The site on the FDX-ACB domain of the Lactobacillus johnsonii phenylalanine--tRNA ligase beta subunit posed a problem of mixed charge. Acidic and basic side chains sat side by side along its strands, with more on the adjoining helices and loops and a few hydrophobic groups among them. An antibody Fv covering such a surface has to compensate the polar groups it takes out of water, and a charge that suits one target residue may repel the next.

Target sequence: PKFPAIERDLSLLVPNDVTNAQIEAQIKLNGGKYLYDIRVIDVYAGSQIESGHKSISYSLTFLNEKDTLTDEVVATAMEKIEADLKESLKIKVR

Starting Fv: VH: QVQLVQSGAEVKKPGASVKVSCKASGYDFTRFYVHWVRQAPGQGLEWMGYISPNNGYTKYNEKFKGKATMTSDTSASTAYMELSSLRSDDTAVYYCARDAWRSILRLAYWGQGTTVTVSS VL: DIVMTQSPSTLSASVGDRVTITCKASQSISTRLAWYQQKPGKAPKLLISDASKLQSGVPSRFSGSGSGTEFTLTISSLQPDDFATYFCQQAKITPATFGQGTKLEIK

Predicted structure:
Amino acid sequence: PKFPAIERDLSLLVPNDVTNAQIEAQIKLNGGKYLYDIRVIDVYAGSQIESGHKSISYSLTFLNEKDTLTDEVVATAMEKIEADLKESLKIKVR
Amino acid sequence: QVQLVQSGAEVKKPGASVKVSCKASGYDFTRFYVHWVRQAPGQGLEWMGYISPNNGYTKYNEKFKGKATMTSDTSASTAYMELSSLRSDDTAVYYCARDAWRSILRLAYWGQGTTVTVSS
Amino acid sequence: DIVMTQSPSTLSASVGDRVTITCKASQSISTRLAWYQQKPGKAPKLLISDASKLQSGVPSRFSGSGSGTEFTLTISSLQPDDFATYFCQQAKITPATFGQGTKLEIK
């Protein structure tokens, strides 16, 4: 790409019945036009985690093909994603 | 002013255990991971793993599974790392470090280090 | 694991020199590379994140560049305070891994 991407991690505490596909769909809906890629970087379910939950971490890649993205634009997108995940899927952000 | 203050140096015999503490201040302890990094004498840096204080989730470097146990006490804003069955090649400086909110593996703040010496 | 290889291992230079340290990753890490400075007896200090983003309080003579597998740290005009060991670190996937370090010494 001609301009640098910005990557940000999203660490989630997720109810067991919520799937990766559901989470990715909501991230796509709320990430805006610069959201380029979503990658799962870690999944954990075990006795150390709150009962009925699992931990999933994502790496989100943001890219503007026409100009350099600012940290502020990406921060706004991340806030929208987090708010939606909390409301729609009852997800806690670490 | 984020601060991580570690417990003092330890001298141990082979076969013993040691528990290093890392007391955090200046931020919400439950909102960030605490990482542990080893540096053997004259050597580079090795990432050992991290713990999430809000729920106890840990991720270990495979090299240190069974050797290191990471825990935290949220009421004391303190992370711990216990090393078991110590050997002379466990002699190193052990650092704790805090990640960034949206960059898990970025180690933005570091403790001063704790020297653990294992000798007979 | 992603192997990080730094070159050179030791670099001798004089105050005022421009120096470049190279870091290569065994596979693409996009721009998720950090540079740390470590002085004897001290913890590492984060200088640069995301390959090129200078941390608050770090002098502008430090700069970073690169993406994918090849990265550089440049100090445009060495100052006495810059003699230290420098480490690169990939921050993309666990386990996080560091280069072996570059010791920058006064000539």

All structures and binding effects described here were computed, and none was measured. Numbering runs sequentially along each chain rather than following an antibody scheme. Each step made one mutation in the baseline, meaning the best design up to that point.

## Step 1: heavy Y57W

Incorporating heavy Y57W was predicted to reduce affinity sharply. In CDR-H2, heavy Tyr57 had hydrogen-bonded to target Asp42 while resting against target Tyr44 and Ile49. With tryptophan, the Fv could not be placed reliably on the target. Tryptophan is still aromatic, but it is larger and lacks the phenolic hydroxyl, so it probably suited neither the space nor the aspartate. The tyrosine stayed.

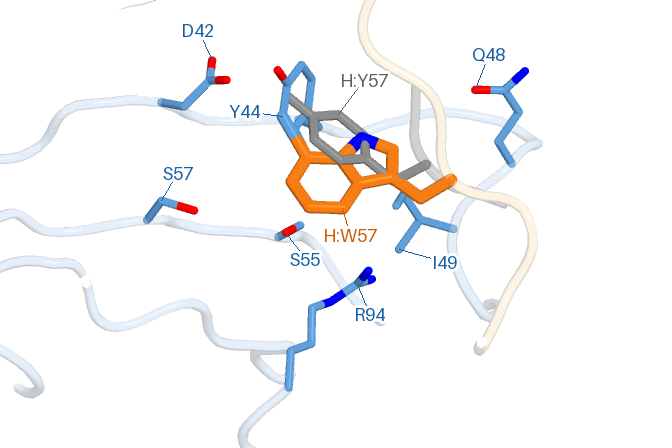
Heavy Y57W near target Asp42, Tyr44 and Ile49, with the old side chain in gray, the new one in orange and target residues in blue. Each close-up shows one of several predicted models, with close polar atoms joined by dashes; the text goes by what most predictions agree on, which may be fewer bonds.

## Step 2: heavy N55T

With heavy N55T present, the binder's modelled hold on the target tightened. Heavy Asn55 in CDR-H2 had only grazed target Leu13, Gln48 and Ile49, whereas threonine packed against Leu13. Next door, heavy Asn54 gained a hydrogen bond to the backbone of target Arg94. A compact side chain plausibly fitted beside the leucine better than an amide did and let the loop settle. This variant became the baseline.

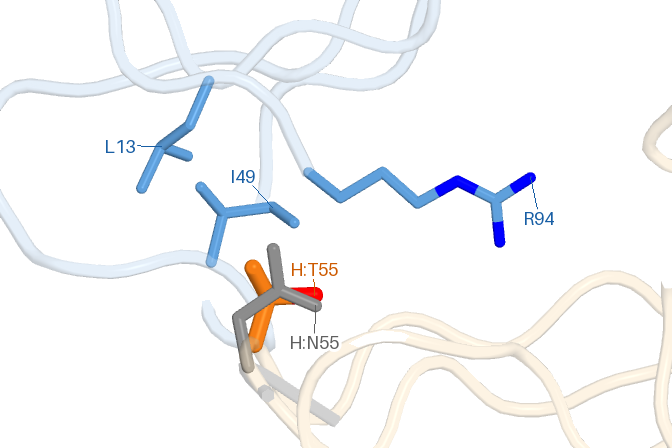
Heavy N55T with target Leu13, Ile49 and Arg94.

## Step 3: heavy F32L

Benchmarked against the baseline, heavy F32L ranked about equally for predicted binding. Phenylalanine and leucine at this CDR-H1 position both made only glancing contact with target Arg94, so the aromatic ring apparently contributed little to the interface. The mutation was not carried forward.

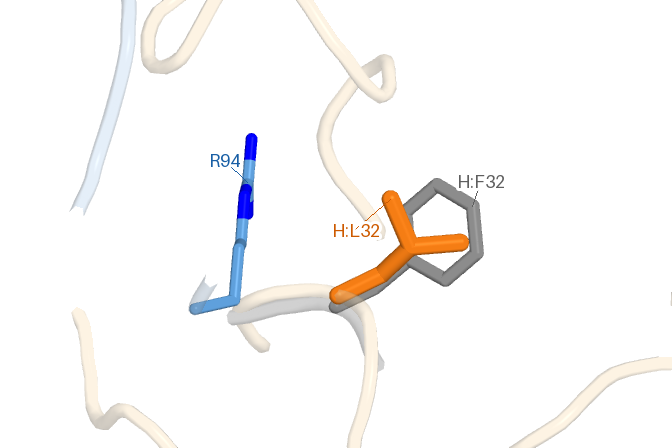
Heavy F32L with target Arg94.

## Step 4: light S30D

Computed affinity following light S30D decreased relative to the baseline. Light Ser30 in CDR-L1 had hydrogen-bonded to target Glu7. Aspartate replaced that hydroxyl donor with a negative charge close to the glutamate, which likely turned an attraction into a repulsion. The serine was kept.

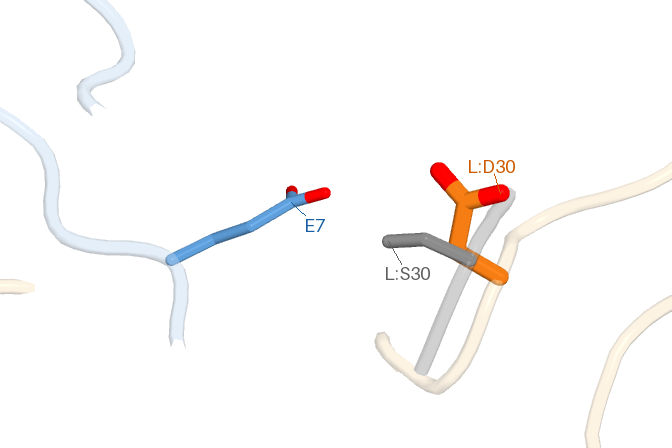
Light S30D with target Glu7.

## Step 5: heavy T55S

The heavy T55S variant's predicted affinity was roughly maintained. Serine lay against target Leu13 as threonine had, so the extra methyl group seemed dispensable. Read alongside step 2, this suggested that the advantage over asparagine came from having a short, hydroxyl-bearing side chain more than from added hydrophobic surface. Threonine remained in the baseline.

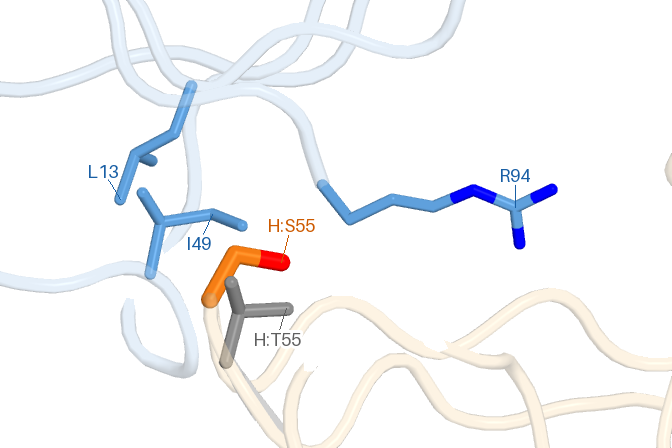
Heavy T55S with target Leu13, Ile49 and Arg94.

## Step 6: heavy R102L

The heavy R102L variant's engagement with the target was predicted to weaken. Heavy Arg102 in CDR-H3 had done three jobs: it packed against target Arg8 and Met78, made a backbone-to-backbone hydrogen bond with target Asp9, and formed a salt bridge with Glu82 on a target helix. Leucine preserved the first two but could not supply the charge.

Two hydrogen bonds also disappeared elsewhere, one from the heavy Trp101 backbone to target Arg94 and one from light Arg32 to target Ser59. The missing salt bridge and these secondary losses may have shared the blame. Arginine was retained.

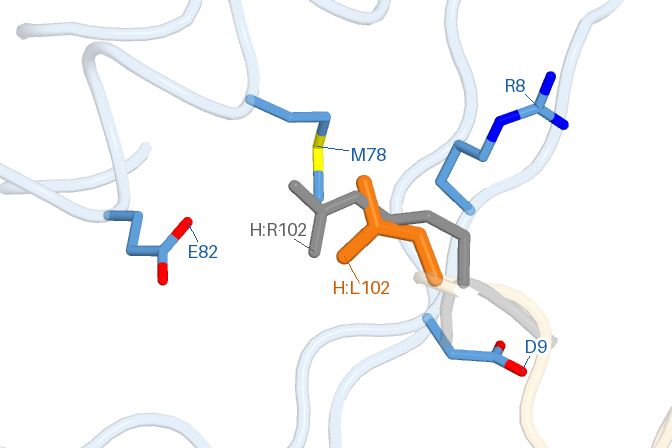
Heavy R102L with target Arg8, Asp9, Met78 and Glu82.

## Step 7: heavy I104P

Incorporating heavy I104P left predicted affinity about the same. Heavy Ile104 in CDR-H3 had leaned on target Asp9 and hydrogen-bonded to it through the backbone. Proline, which has no backbone NH to donate, instead contacted target Tyr44, Gln48 and Ile49 in a different binding pose. The tie therefore compared two arrangements and did not show that the original one tolerated proline. The baseline kept isoleucine.

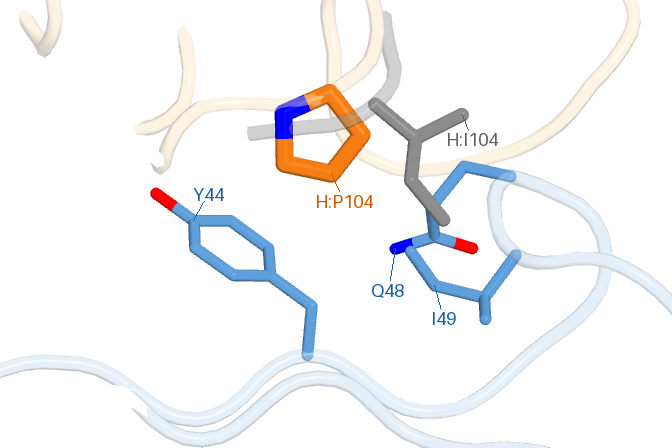
Heavy I104P with target Tyr44, Gln48 and Ile49, the old binder overlaid on the new pose.

## Step 8: light R32K

With light R32K in place, the binder's modelled grip loosened. Light Arg32 in CDR-L1 had formed salt bridges with target Glu7 and Asp9 and a hydrogen bond with target Ser59. Lysine kept only the packing against Glu7. Although the charge was unchanged, arginine's broad guanidinium group can reach several acceptors at once, and a single ammonium group probably could not span them. The mutation was dropped.

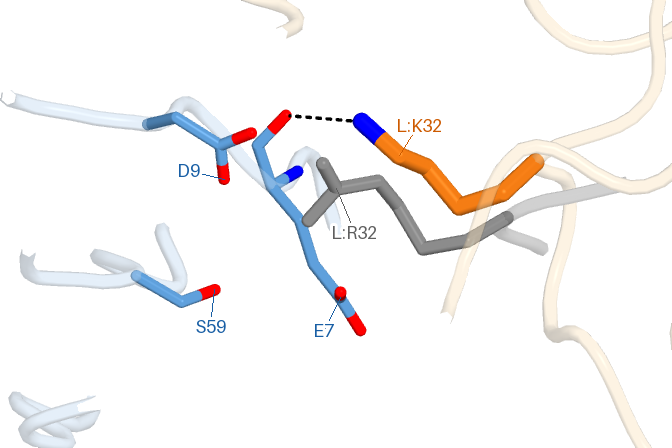
Light R32K with target Glu7, Asp9 and Ser59.

## Step 9: heavy Y33I

Compared with the baseline, heavy Y33I ranked far lower for predicted binding. Heavy Tyr33 in CDR-H1 had packed against target Arg94, and the isoleucine variant gave no dependable model of the complex. An aromatic ring offers arginine a flat face, which a shorter, branched aliphatic group presumably could not replace. Tyrosine stayed.

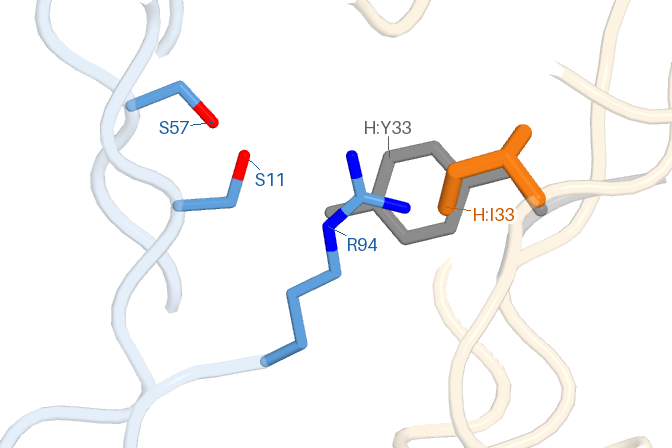
Heavy Y33I with target Ser11, Ser57 and Arg94, the variant overlaid on the earlier design's pose.

## Step 10: heavy W101G

Computed affinity following heavy W101G fell far below that of the baseline. Heavy Trp101 in CDR-H3 had rested on target Val93 and Arg94, with its backbone hydrogen-bonded to the latter. The glycine variant's placement was uncertain. Removing the indole took away a large packing surface and may also have made the loop too flexible to present its other contacts. Tryptophan was kept.

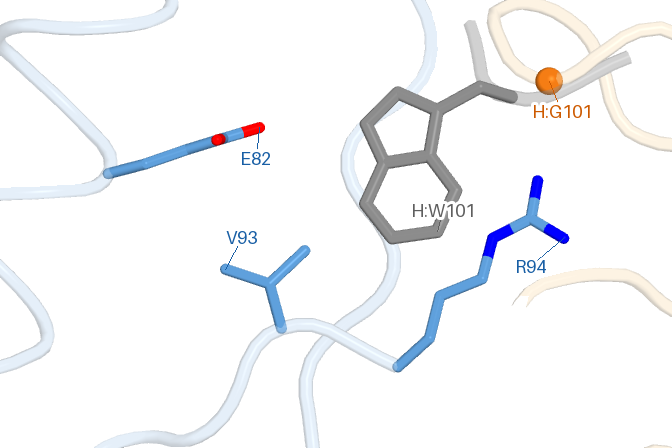
Heavy W101G with target Glu82, Val93 and Arg94, the variant overlaid on the earlier design's pose.

## Step 11: heavy Y33E

The heavy Y33E variant's predicted affinity decreased. Glutamate could in principle have traded the tyrosine's packing against target Arg94 for a salt bridge, but no trustworthy pose emerged to support that. Heavy Asp99 already paired with this arginine, so a second acid may have had little to offer. With both isoleucine and glutamate ranking lower, the ring looked like the useful feature, and it was retained.

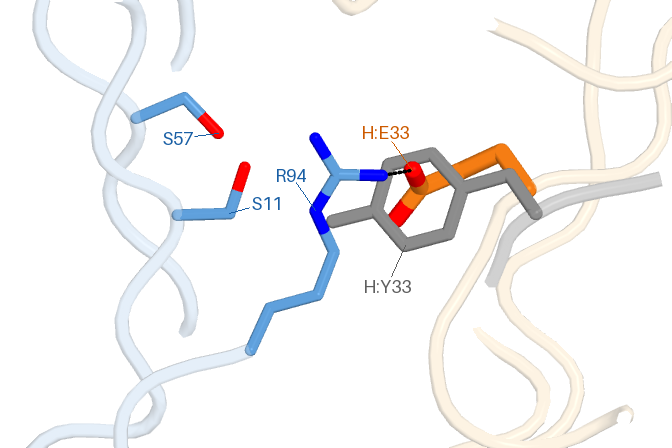
Heavy Y33E with target Ser11, Ser57 and Arg94.

## Step 12: heavy S103R

The heavy S103R variant's engagement with the target was expected to weaken. Heavy Ser103 in CDR-H3 had only brushed target Asp9, and the arginine variant was modelled too uncertainly to assign new contacts. Despite the nearby acid, a long cation may have been hard to accommodate beside heavy Arg102, especially with light Arg32 already engaging that aspartate. Serine remained.

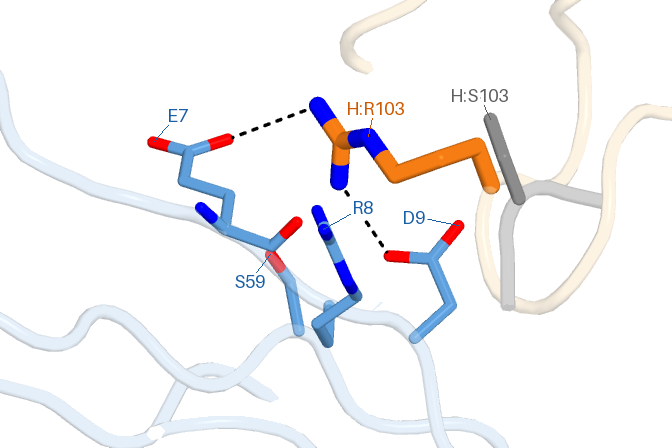
Heavy S103R with target Glu7, Arg8, Asp9 and Ser59.

## Step 13: light D50W

Incorporating light D50W reduced predicted affinity. Light Asp50 in CDR-L2 had made only marginal contact with target Arg8, and tryptophan left the binding mode unresolved. The contacts explained little here, although added bulk or the loss of a negative charge near the arginine could have contributed. The baseline was unchanged.

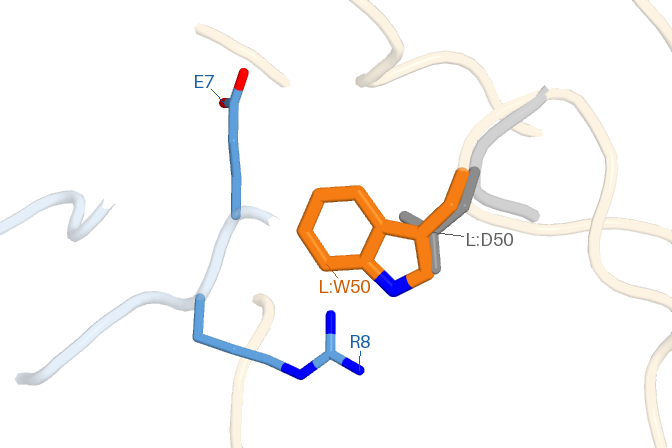
Light D50W with target Glu7 and Arg8.

## Step 14: light P95A

Once light P95A was present, the binder's predicted hold tightened greatly. Neither proline nor alanine at this CDR-L3 position touched the target consistently. Elsewhere, light Lys53 gained packing against target Asp71, light Asp50 came close to that same acid, and light Arg32 lost its hydrogen bond to target Ser59.

These mixed changes did not account for so large a gain. Releasing proline's backbone constraint may have let the loops adjust, but that remained a conjecture. The variant, carrying both heavy N55T and light P95A, became the baseline.

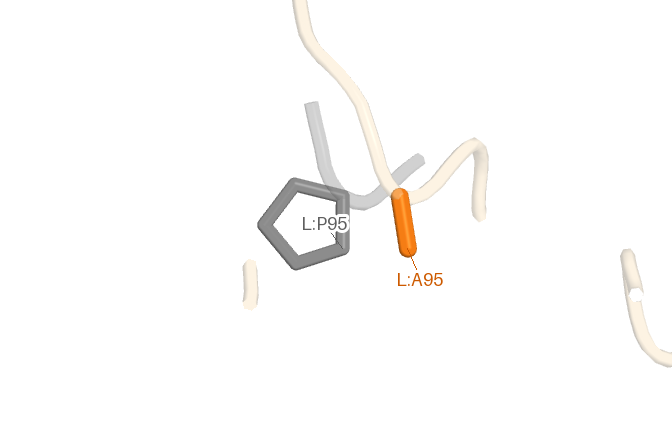
Light P95A, with no target residue near enough to be drawn.

## Step 15: light K92Q

Set against the new baseline, light K92Q ranked far lower for computed binding. Light Lys92 in CDR-L3 had sat near the like charge of target Arg39 but also formed a salt bridge with target Glu7. Neutral glutamine merely skimmed target Arg39 and Ile41, and the pose shifted.

Heavy Asn54 lost its hydrogen bond to the target Arg94 backbone. Light Asp50 moved away from target Asp71 and also lost the salt bridge it made with target Arg8 in this baseline. The lysine's attraction to Glu7 seemed to have helped position the whole Fv, outweighing the nearby repulsion, and lysine stayed.

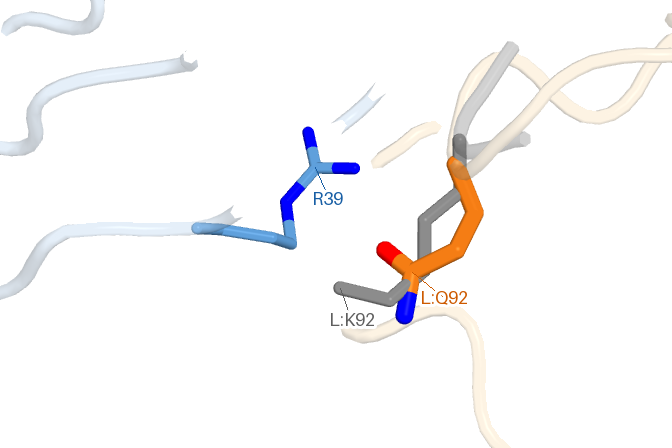
Light K92Q with target Arg39, the old binder overlaid on the new pose.

## Step 16: heavy I104T

Predicted affinity following heavy I104T dropped steeply from the baseline. Isoleucine had provided packing and a backbone hydrogen bond to target Asp9, while threonine yielded no convincing complex. Threonine keeps the backbone NH and the branched shape, so its smaller, more polar side chain was the likelier cause. Proline, also nonpolar, had tied earlier, though in another pose. Isoleucine was retained.

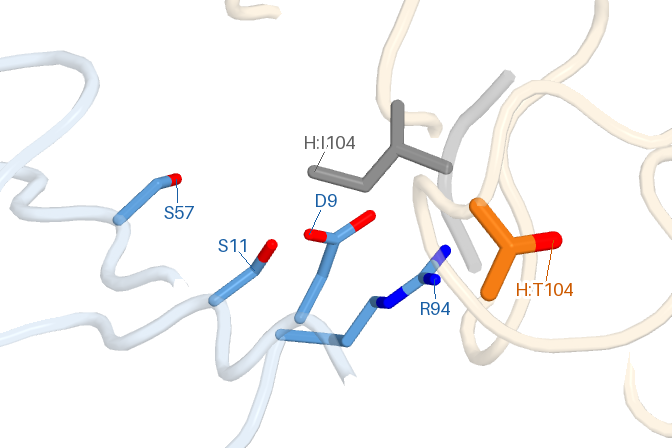
Heavy I104T with target Asp9, Ser11, Ser57 and Arg94, the variant overlaid on the earlier design's pose.

## Step 17: heavy R102F

The heavy R102F variant's modelled affinity decreased greatly. Arginine had lain along target Arg8 and Met78, bonded to the target Asp9 backbone and reached target Glu82, whereas phenylalanine gave no well-defined pose. Like leucine, it could not form the salt bridge, and its rigid ring may also have fitted poorly where an aliphatic chain could still pack. The mutation was not kept.

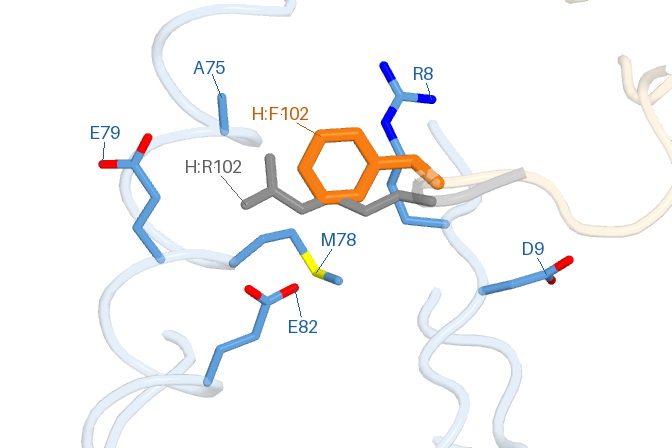
Heavy R102F with target Arg8, Asp9, Met78 and Glu82.

## The final design and what the target favored

The best design carried heavy N55T and light P95A. It ranked far above the start for predicted binding, and its interface was modelled with moderate confidence.

Final Fv: VH: QVQLVQSGAEVKKPGASVKVSCKASGYDFTRFYVHWVRQAPGQGLEWMGYISPNTGYTKYNEKFKGKATMTSDTSASTAYMELSSLRSDDTAVYYCARDAWRSILRLAYWGQGTTVTVSS VL: DIVMTQSPSTLSASVGDRVTITCKASQSISTRLAWYQQKPGKAPKLLISDASKLQSGVPSRFSGSGSGTEFTLTISSLQPDDFATYFCQQAKITAATFGQGTKLEIK

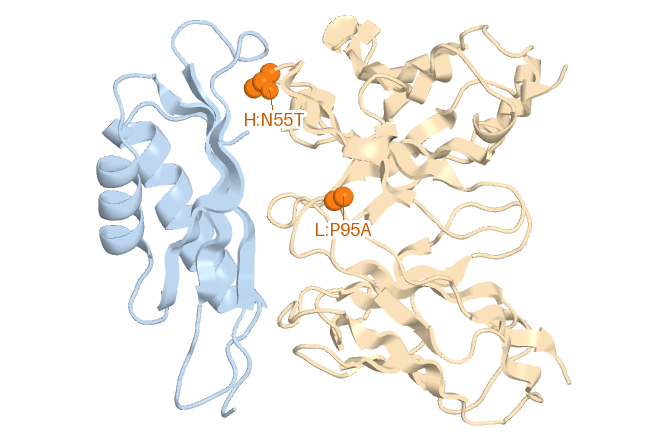
The whole final complex, with the target in pale blue, the binder in pale orange and the side chains changed by heavy N55T and light P95A as orange spheres.

The predictions favored surrounding target Arg94 with aromatic side chains at heavy Tyr33 and Trp101, supported by a salt bridge from heavy Asp99 and hydrogen bonds from heavy Asn54 and the CDR-H3 backbone. Target Asp42 and Tyr44 were served by the hydroxyl and ring of heavy Tyr57, with heavy Lys59 adding a salt bridge to the aspartate. Threonine or serine at heavy position 55 suited target Leu13, and nonpolar heavy Ile104 suited the retained pose against target Asp9.

For the target's acids, the models preferred precisely placed cations and donors: heavy Arg102 for Glu82, light Arg32 across Glu7 and Asp9, and light Lys92 and Ser30 for Glu7. Away from direct contact, alanine was preferred to proline at light position 95.

The predictions argued against putting an acid beside target Glu7, stripping the aromatics that packed against target Arg94, or introducing bulkier residues at heavy positions 57 and 103 or light position 50. They also disfavored neutralizing a salt-bridging residue, even one with a like charge nearby, so on this mixed surface each charge was best judged against all of its neighbors.